# Shaping a nanobody against ribosomal protein uL14

The site on large ribosomal subunit protein uL14 posed a problem of mixed chemistry. Its strands exposed isoleucines and a methionine, with lysines, arginines and glutamates close by. Covering such a surface means displacing water from greasy side chains without stranding the charged ones.

The target sequence was: MIGLKAKIPRSLGTASRIHCADNTGAKVVEIISVKKYRGVKNRHPRAGIGDMIIASVKKGTPEMRKQIVTGVVIRQKKEFRRPDGIRVSFEDNAVVLIDETGIPKGSEIKGPVARELANRFPKITSTATIVV

The starting nanobody was: QVKLEESGGGLVQAGGSLRLSCAASERIDRDAVMAWFRQAPGAEREFVAVIVWGSGKTYYADSVKGRFTISRDNAKVTVYLQMNNLKREDTAVYFCAVYDYVREGGRLVIKPYWGQGTQVTVSS

The predicted pose of the binder on its target:
Amino acid sequence: MIGLKAKIPRSLGTASRIHCADNTGAKVVEIISVKKYRGVKNRHPRAGIGDMIIASVKKGTPEMRKQIVTGVVIRQKKEFRRPDGIRVSFEDNAVVLIDETGIPKGSEIKGPVARELANRFPKITSTATIVV
Amino acid sequence: QVKLEESGGGLVQAGGSLRLSCAASERIDRDAVMAWFRQAPGAEREFVAVIVWGSGKTYYADSVKGRFTISRDNAKVTVYLQMNNLKREDTAVYFCAVYDYVREGGRLVIKPYWGQGTQVTVSS
């Protein structure tokens, strides 16, 4: 039981449009690349909760729309199962933007953050109002 | 760490063409993202074009779509920016960047590495 983790299907590919849940001025981002720590054999890696992405900002302030940003997926519509057998699905796919150190660029996060982020992104979960 | 060396900048008349190159000092990971940015005088740096190294997928800023083409040569570890139908508003320092995976203090981050830039000047 120690070390049991949710099995998270990775459904978000390149060109997926995802809501930005923070207050950075970005509203919608488009995934350019999913960066994995370890290499993957697939030519088109996909993202799910807890994955880091590189994205372009498609809707937001004019300044944000001129940028390439790094973010972490905090919610996904695709259902996943936790070790206790509970199935979880969020109402949307959402990211928060991070700086180069993994700290949220914004000061607020709208809506819930999946608890699966707590180990790798404690600053995101500590900034979140609700962790589910 | 990877080092980036831009070349190909210069002075060109409006309507003309120019090709920028950016050579990387090391092999680039398949999922790495290489990009061209530009910074006009008094403005903030803005993205121009992006290529995913392994897949070759490209993304462009709206202001350059149809005029600029990003490409890469895997054997030479080089990314290119072909700039056609140049306009005065394209005048800027152009920077090459690679977004790579960096471990800092036990944490995993993604941050860009930058070249020194190359000047492009479009005259009337």
């Amino acid at each position: 039981m120690i070390g049991l983790k949710a099995k998270i299907p990775r459904s978000l590919g390149t060109a997926s449009r995802i809501h930005c849940a923070d207050n950075t001025g970005a509203k919608v981002v488009e995934i350019i690349s999913v960066k994995k720590y370890r290499g993957v054999k697939n030519r088109h890696p996909r993202a799910g909760i807890g994955d880091m992405i590189i994205a372009s900002v498609k809707k937001g302030t004019p300044e944000m729309r001129k940028q390439i940003v790094t973010g972490v997926v905090i919610r996904q519509k695709k259902e996943f199962r936790r070790p206790d057998g509970i199935r979880v699905s969020f109402e949307d796919n959402a990211v928060v933007l991070i700086d180069e150190t993994g700290i949220p660029k914004g000061s607020e996060i709208k809506g819930p953050v999946a608890r699966e982020l707590a180990n790798r992104f404690p600053k995101i979960t500590s900034t979140a109002t609700i962790v589910v | 760490q990877v080092k980036l060396e831009e070349s190909g900048g210069g002075l060109v008349q409006a309507g003309g063409s120019l090709r920028l190159s950016c050579a990387a000092s090391e092999r680039i990971d398949r999922d790495a993202v290489m990009a061209w940015f530009r910074q006009a005088p008094g403005a903030e740096r803005e993205f121009v074009a992006v290529i995913v190294w392994g897949s070759g997928k490209t993304y462009y800023a709206d202001s350059v779509k149809g005029r600029f083409t990003i490409s890469r040569d895997n054997a030479k570890v080089t990314v290119y920016l072909q700039m056609n139908n140049l306009k005065r508003e394209d005048t800027a320092v152009y920077f090459c960047a690679v977004y790579d995976y960096v471990r800092e203090g036990g944490r995993l981050v993604i941050k860009p590495y930058w070249g020194q830039g190359t000047q492009v000047t479009v005259s009337s």

Residues are numbered sequentially along each chain, not by an antibody scheme. However plausible they seem, all structures and binding effects described here were computed, not measured. Each step made one or more swaps in the reference, the best design up to that point, and was compared with it.

## CDR1 and CDR3 over the target's strands

Step 1 combined R30N+D100Q+I110L. The binder's Arg30 had rested against the like-charged target Arg43, and its Asp100 had formed a salt bridge with target Lys35. Its Ile110 had touched target Lys35, Met52, Ile54 and Thr70. Computed binding went down steeply, and no reliable pose emerged. Losing a charge pair or reshaping a packed side chain might have been responsible, but the swaps could not be judged separately.

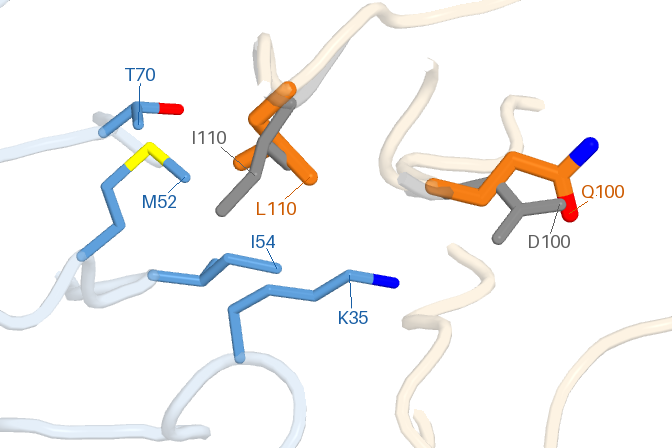
I110L and D100Q beside target Lys35, Met52, Ile54 and Thr70, with old side chains in gray, new ones in orange and target residues in blue. Throughout, dashed lines are the polar contacts of just the one model drawn; the discussion ignores those that don't recur across predictions.

Step 2, V33A, shortened a CDR1 valine that had lain against target Ile32 and Ile54. The variant scored far below the reference and could not be placed on the target with confidence. Alanine was probably too small to fill the space between the isoleucines.

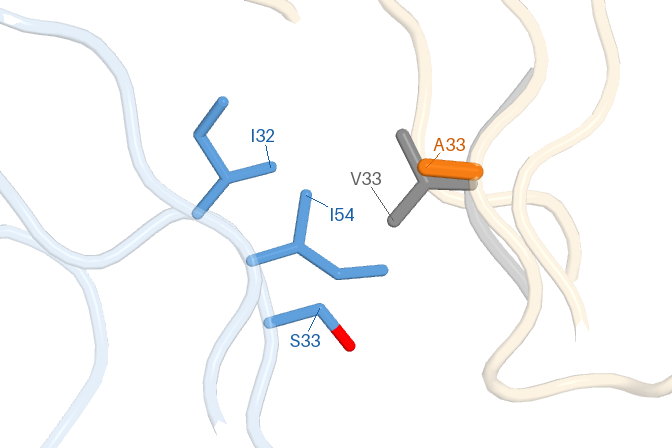
V33A near target Ile32, Ser33 and Ile54.

Step 3 made Y101Q+L108Q+I110H in CDR3. The binder's Tyr101 had contacted target Lys35, Lys36 and Met52 and hydrogen-bonded to the backbone of target Tyr37. Its Leu108 had leaned on that same tyrosine, while its Ile110 covered the patch around target Met52. The design was predicted to bind worse.

Neither glutamine held a steady contact, and the histidine lay against target Met52, Glu100 and Thr101. The whole nanobody shifted: its Asp31 left target Ser33 and Lys35, while its Phe47 and Tyr59 reached target Ser56. Making these largely nonpolar side chains polar probably loosened the loop's hold.

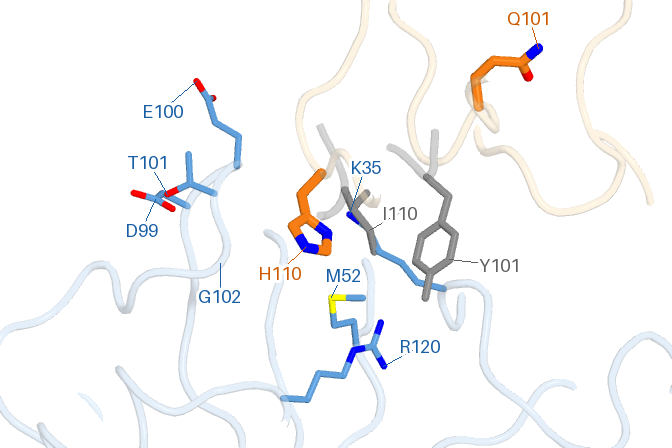
I110H and Y101Q among target residues including Lys35, Met52, Glu100 and Thr101.

Step 4 introduced R107W+I110H+K111Q. The binder's Arg107 had only grazed target Thr101 and Arg120, its Ile110 had occupied the Met52 patch, and its Lys111 had rested on target Glu100. This combination came out far behind in the prediction, with no dependable bound arrangement. A polar ring on a greasy patch was one possible cause, though the other swaps may have contributed.

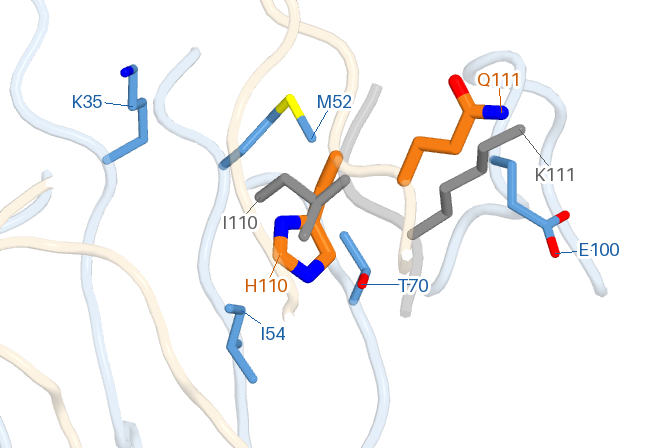
I110H and K111Q with target Lys35, Met52, Ile54, Thr70 and Glu100.

Step 5, V109A, trimmed a CDR3 valine that had pressed against target Glu100 and Thr101. Computed binding went up, and the variant became the reference. The alanine only brushed target Met52, Glu100, Thr101 and Gly102. Elsewhere, binder Asp29 replaced binder Asp31 as the salt-bridge partner of target Lys35, and binder Tyr101 left target Lys36. Less bulk beside a polar target loop may have let the nanobody settle more comfortably.

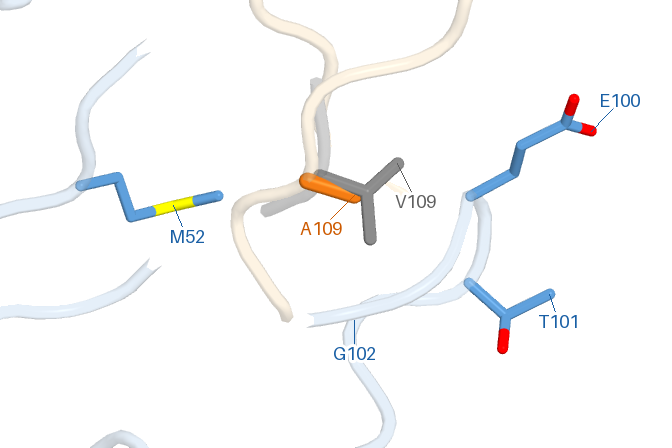
V109A beside target Met52, Glu100, Thr101 and Gly102.

## Around target Ile32 and Lys35

Step 6 joined V52I+Y101F+V102G. The binder's Val52 had touched target Ile32, its Tyr101 had lain on target Lys35 and Ile54, and its Val102 had no lasting partner. The design was predicted to bind much worse, and its placement was uncertain. Crowding in CDR2 or a floppier CDR3 was conceivable, but there were no contacts from which to judge.

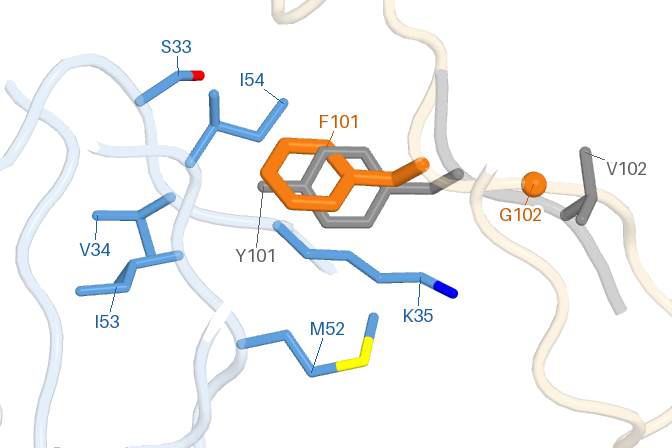
Y101F and V102G near target Ser33 to Lys35 and Met52 to Ile54.

Step 7, D29Y, replaced the CDR1 aspartate that had paired with target Lys35. The swap was predicted to be severely damaging. Tyrosine found no steady contact, and binder Asp31 resumed its bridge to the lysine. The negative charge at position 29 therefore seemed to supply something that the nearby aspartate could not replace.

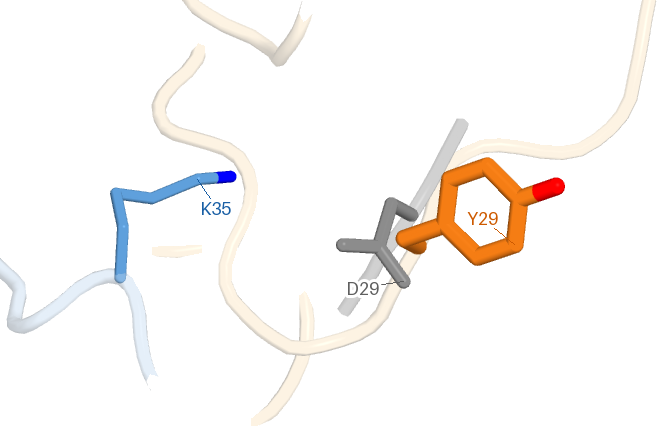
D29Y and target Lys35.

Step 8, V33F, put an aromatic ring where the binder's valine had met target Ile32 and Ile54. Computed binding fell sharply, leaving no trustworthy pose. Since alanine had also fared badly, this position appeared to need a particular size, with phenylalanine too bulky and alanine too small.

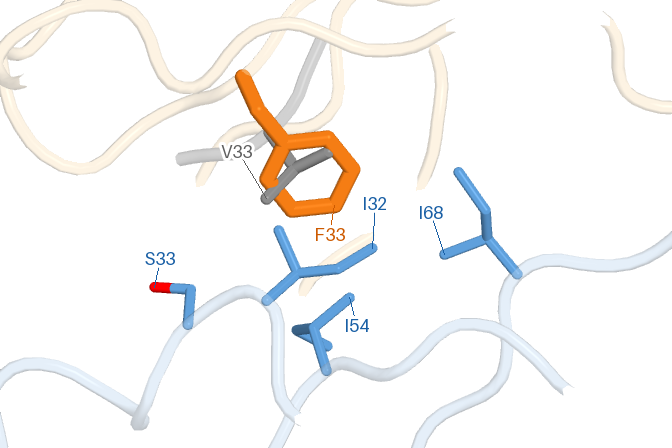
V33F among target Ile32, Ser33, Ile54 and Ile68.

Step 9 combined D29T+D31G+Y101F. The binder's Asp29 had bridged to target Lys35. Its Asp31 had touched target Lys35 and Lys36, with hydrogen bonds to Ser33 and the Lys36 backbone, and its Tyr101 had covered target Lys35 and Ile54. The variant scored far below the reference.

Threonine made no stable contact, and glycine kept only the backbone hydrogen bond to target Ser33. The phenylalanine still lay on target Lys35 and Ile54 and added Val34. Stripping both carboxylates from beside the lysines thus looked the likelier cause.

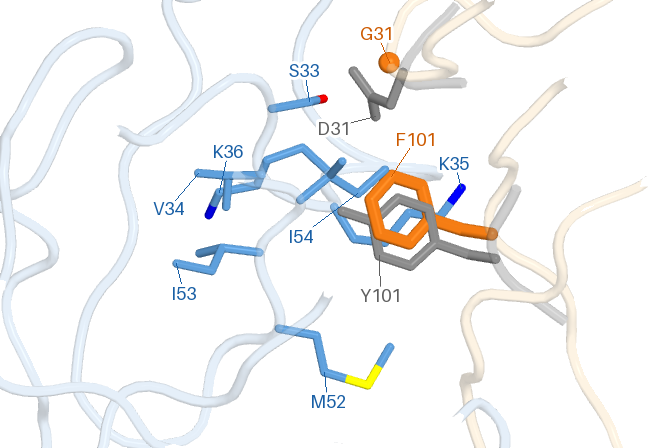
Y101F and D31G with target Ser33 to Lys36 and Met52 to Ile54.

## The hydrophobic face and the Glu100 loop

Step 10, I110V, removed one carbon from the binder side chain lying on target Met52, Ile54 and Thr70. It came out behind in the prediction. Valine reached the same residues, but the bridge from binder Asp29 to target Lys35 disappeared. A less complete fit here may have altered how the other loops sat.

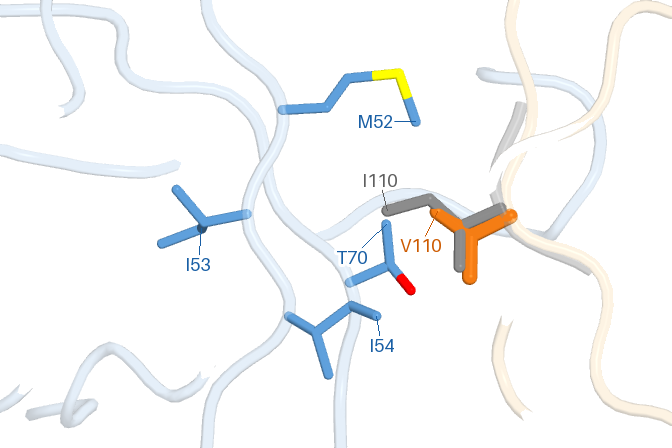
I110V against target Met52, Ile53, Ile54 and Thr70.

Step 11, V50L, lengthened a CDR2 side chain that had contacted target Ile32 and Ile68. Computed binding went down. Leucine kept both partners, yet binder Phe47 lost its packing against target Lys66, and the bridge to target Lys35 passed from binder Asp29 to Asp31. The added bulk probably nudged the surrounding interface out of position.

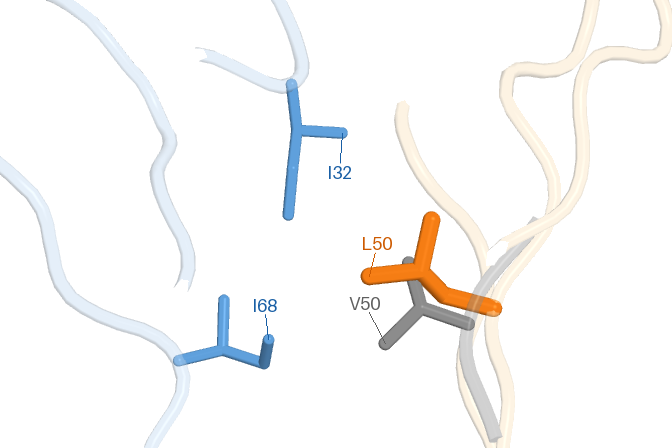
V50L beside target Ile32 and Ile68.

Step 12, P112L, replaced a CDR3 proline that had rested on target Glu100. The swap was predicted to be advantageous and joined V109A in the reference. Leucine made a backbone hydrogen bond to that glutamate. Binder Tyr99 also gained a hydrogen bond to the backbone of target Ile68, and binder Asp31 a salt bridge to target Lys35. Proline has no amide hydrogen and restricts the chain, so the benefit may have come from the backbone more than the new side chain.

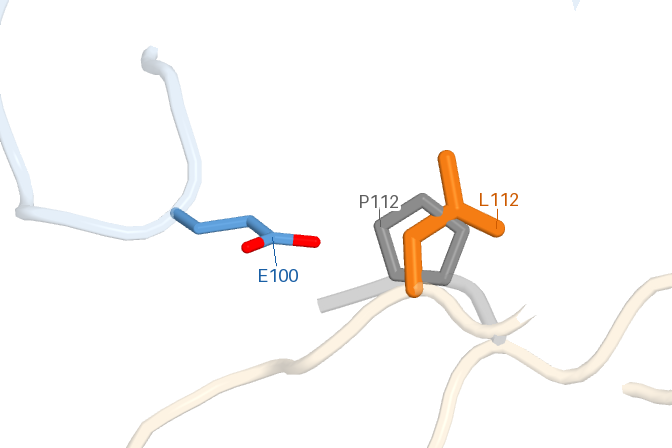
P112L next to target Glu100.

Step 13 made I110H alone, where the binder's isoleucine had covered target Met52, Ile54 and Thr70. The design scored far below the new reference. Histidine kept target Met52 and Thr70 but left Ile54, touching Ile98, Asp99 and Glu100 instead. Binder Val33 also lost target Ile32. A flat, polar ring apparently could not stand in for isoleucine, however many neighbours it found. Together with the valine result, this suggested that both shape and hydrophobicity mattered.

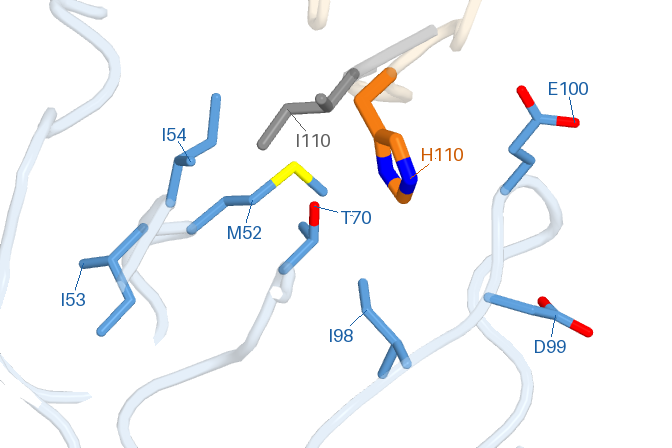
I110H with target Met52, Ile54, Thr70 and Ile98 to Glu100.

## The rim, from CDR2 to the target's basic residues

Step 14, Y59I, exchanged a CDR2 tyrosine that had leaned on target Ile32. The swap was predicted to be tolerated, with binding about unchanged, and it was not carried forward. Isoleucine touched the same residue, suggesting that nonpolar contact mattered more here than the ring or its hydroxyl.

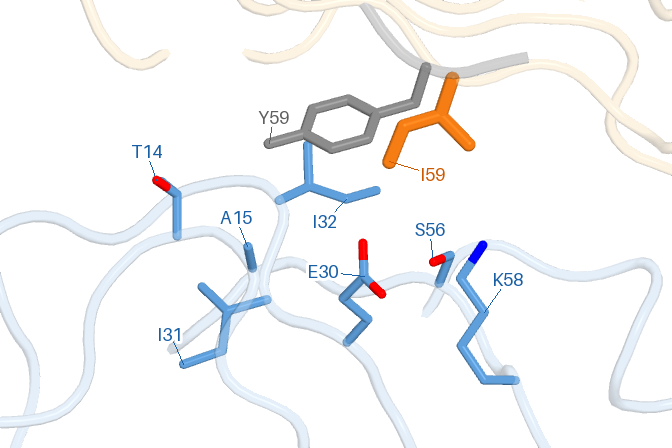
Y59I near target residues including Thr14, Glu30, Ile32 and Ser56.

Step 15 made Y59A+L108I+L112G. The binder's Tyr59 had touched target Ile32, its Leu108 had lain on target Lys35 and Met52, and its Leu112 had made the backbone bond to target Glu100. Computed binding dropped a long way.

Alanine had no steady partner, and isoleucine traded the leucine's packing for a backbone hydrogen bond to target Arg120. Glycine preserved the bond to target Glu100. Binder Phe47 lost its packing against target Lys66, and binder Tyr99 its bond to target Ile68. Reduced nonpolar contact and a looser loop were both plausible causes.

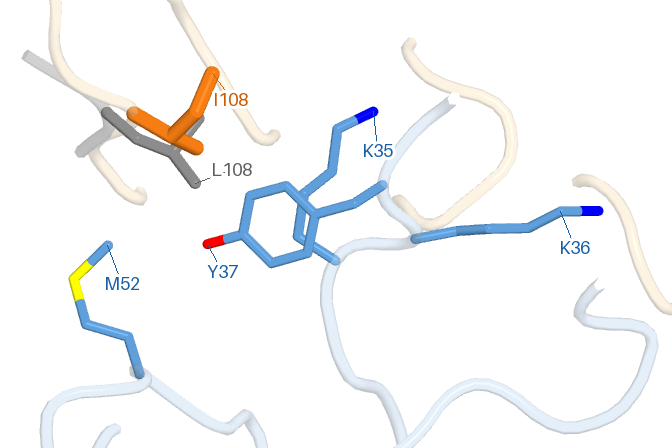
L108I beside target Lys35, Lys36, Tyr37 and Met52.

Step 16 combined Y101F+R107E+L112P. The binder's Tyr101 had hydrogen-bonded to target Ser33 while lying on Lys35 and Ile54. Its Arg107 had sat against the like-charged target Arg120, and its Leu112 had bonded through the backbone to target Glu100. The design came out ahead in the prediction and became the reference, undoing the swap from step 12.

Glutamate formed a salt bridge with target Arg120, phenylalanine covered target Val34, Lys35 and Ile54, and proline again rested on target Glu100. Binder Asp31 gave up its salt bridge but gained target Val34 and the Lys36 backbone, while binder Tyr99 lost its hydrogen bond to target Ile68. Turning repulsion into attraction was an appealing explanation, although no variant isolated R107E.

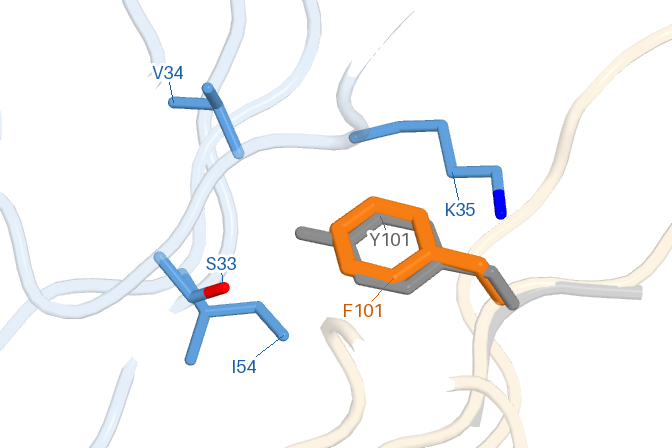
Y101F with target Ser33, Val34, Lys35 and Ile54.

Step 17, D29N, put an amide in place of the binder carboxylate that had touched and bridged to target Lys35. The variant was predicted to bind worse. Asparagine held no lasting contact, binder Asp31 lost target Val34, and binder Val52 lost target Ser33. Because asparagine nearly matches aspartate in size, charge was probably what this position contributed.

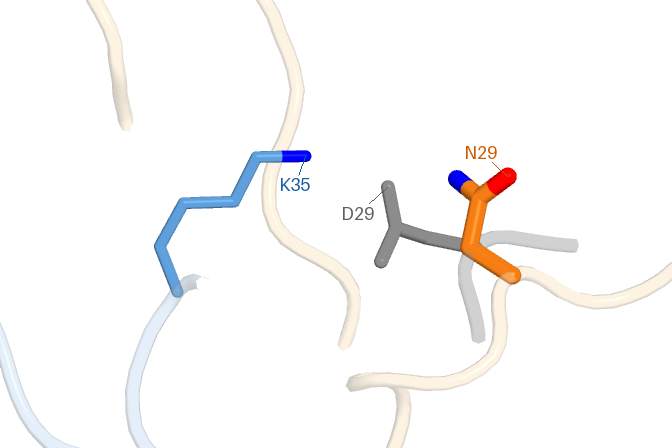
D29N and target Lys35.

## The whole interface

The best design came from step 16 and carried Y101F+R107E+V109A. It was predicted to bind far better than the starting nanobody, with a confidently modelled interface.

Its sequence was: QVKLEESGGGLVQAGGSLRLSCAASERIDRDAVMAWFRQAPGAEREFVAVIVWGSGKTYYADSVKGRFTISRDNAKVTVYLQMNNLKREDTAVYFCAVYDFVREGGELAIKPYWGQGTQVTVSS

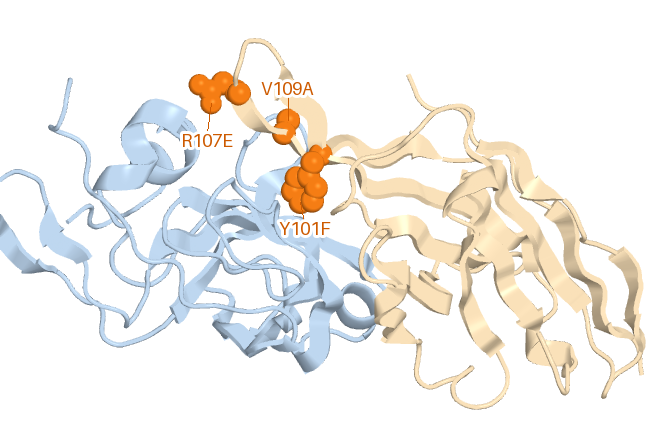
The final complex, with the target in pale blue, the binder in pale orange and the side chains changed by Y101F+R107E+V109A as orange spheres.

The predictions favored a closely fitted nonpolar centre over target Ile32, Met52, Ile54 and Ile68. On the binder, this meant valines at 33 and 50 and isoleucine at 110, alongside Phe37, Phe47, Val52, Tyr99 and Leu108. Position 59 accepted tyrosine or isoleucine, and every reference kept an aromatic ring at 101.

Around that centre, they favored acidic binder residues facing basic target ones: Asp29 opposite Lys35, Asp31 along the stretch from Ser33 to Lys36 and, less certainly, Glu107 opposite Arg120. A small alanine suited binder position 109. Leucine at 112 beat proline as a single swap, although the best design had proline. The changes to avoid were resizing the binder's Val33, enlarging its Val50, making its Ile110 shorter or polar, and removing the charge from its Asp29.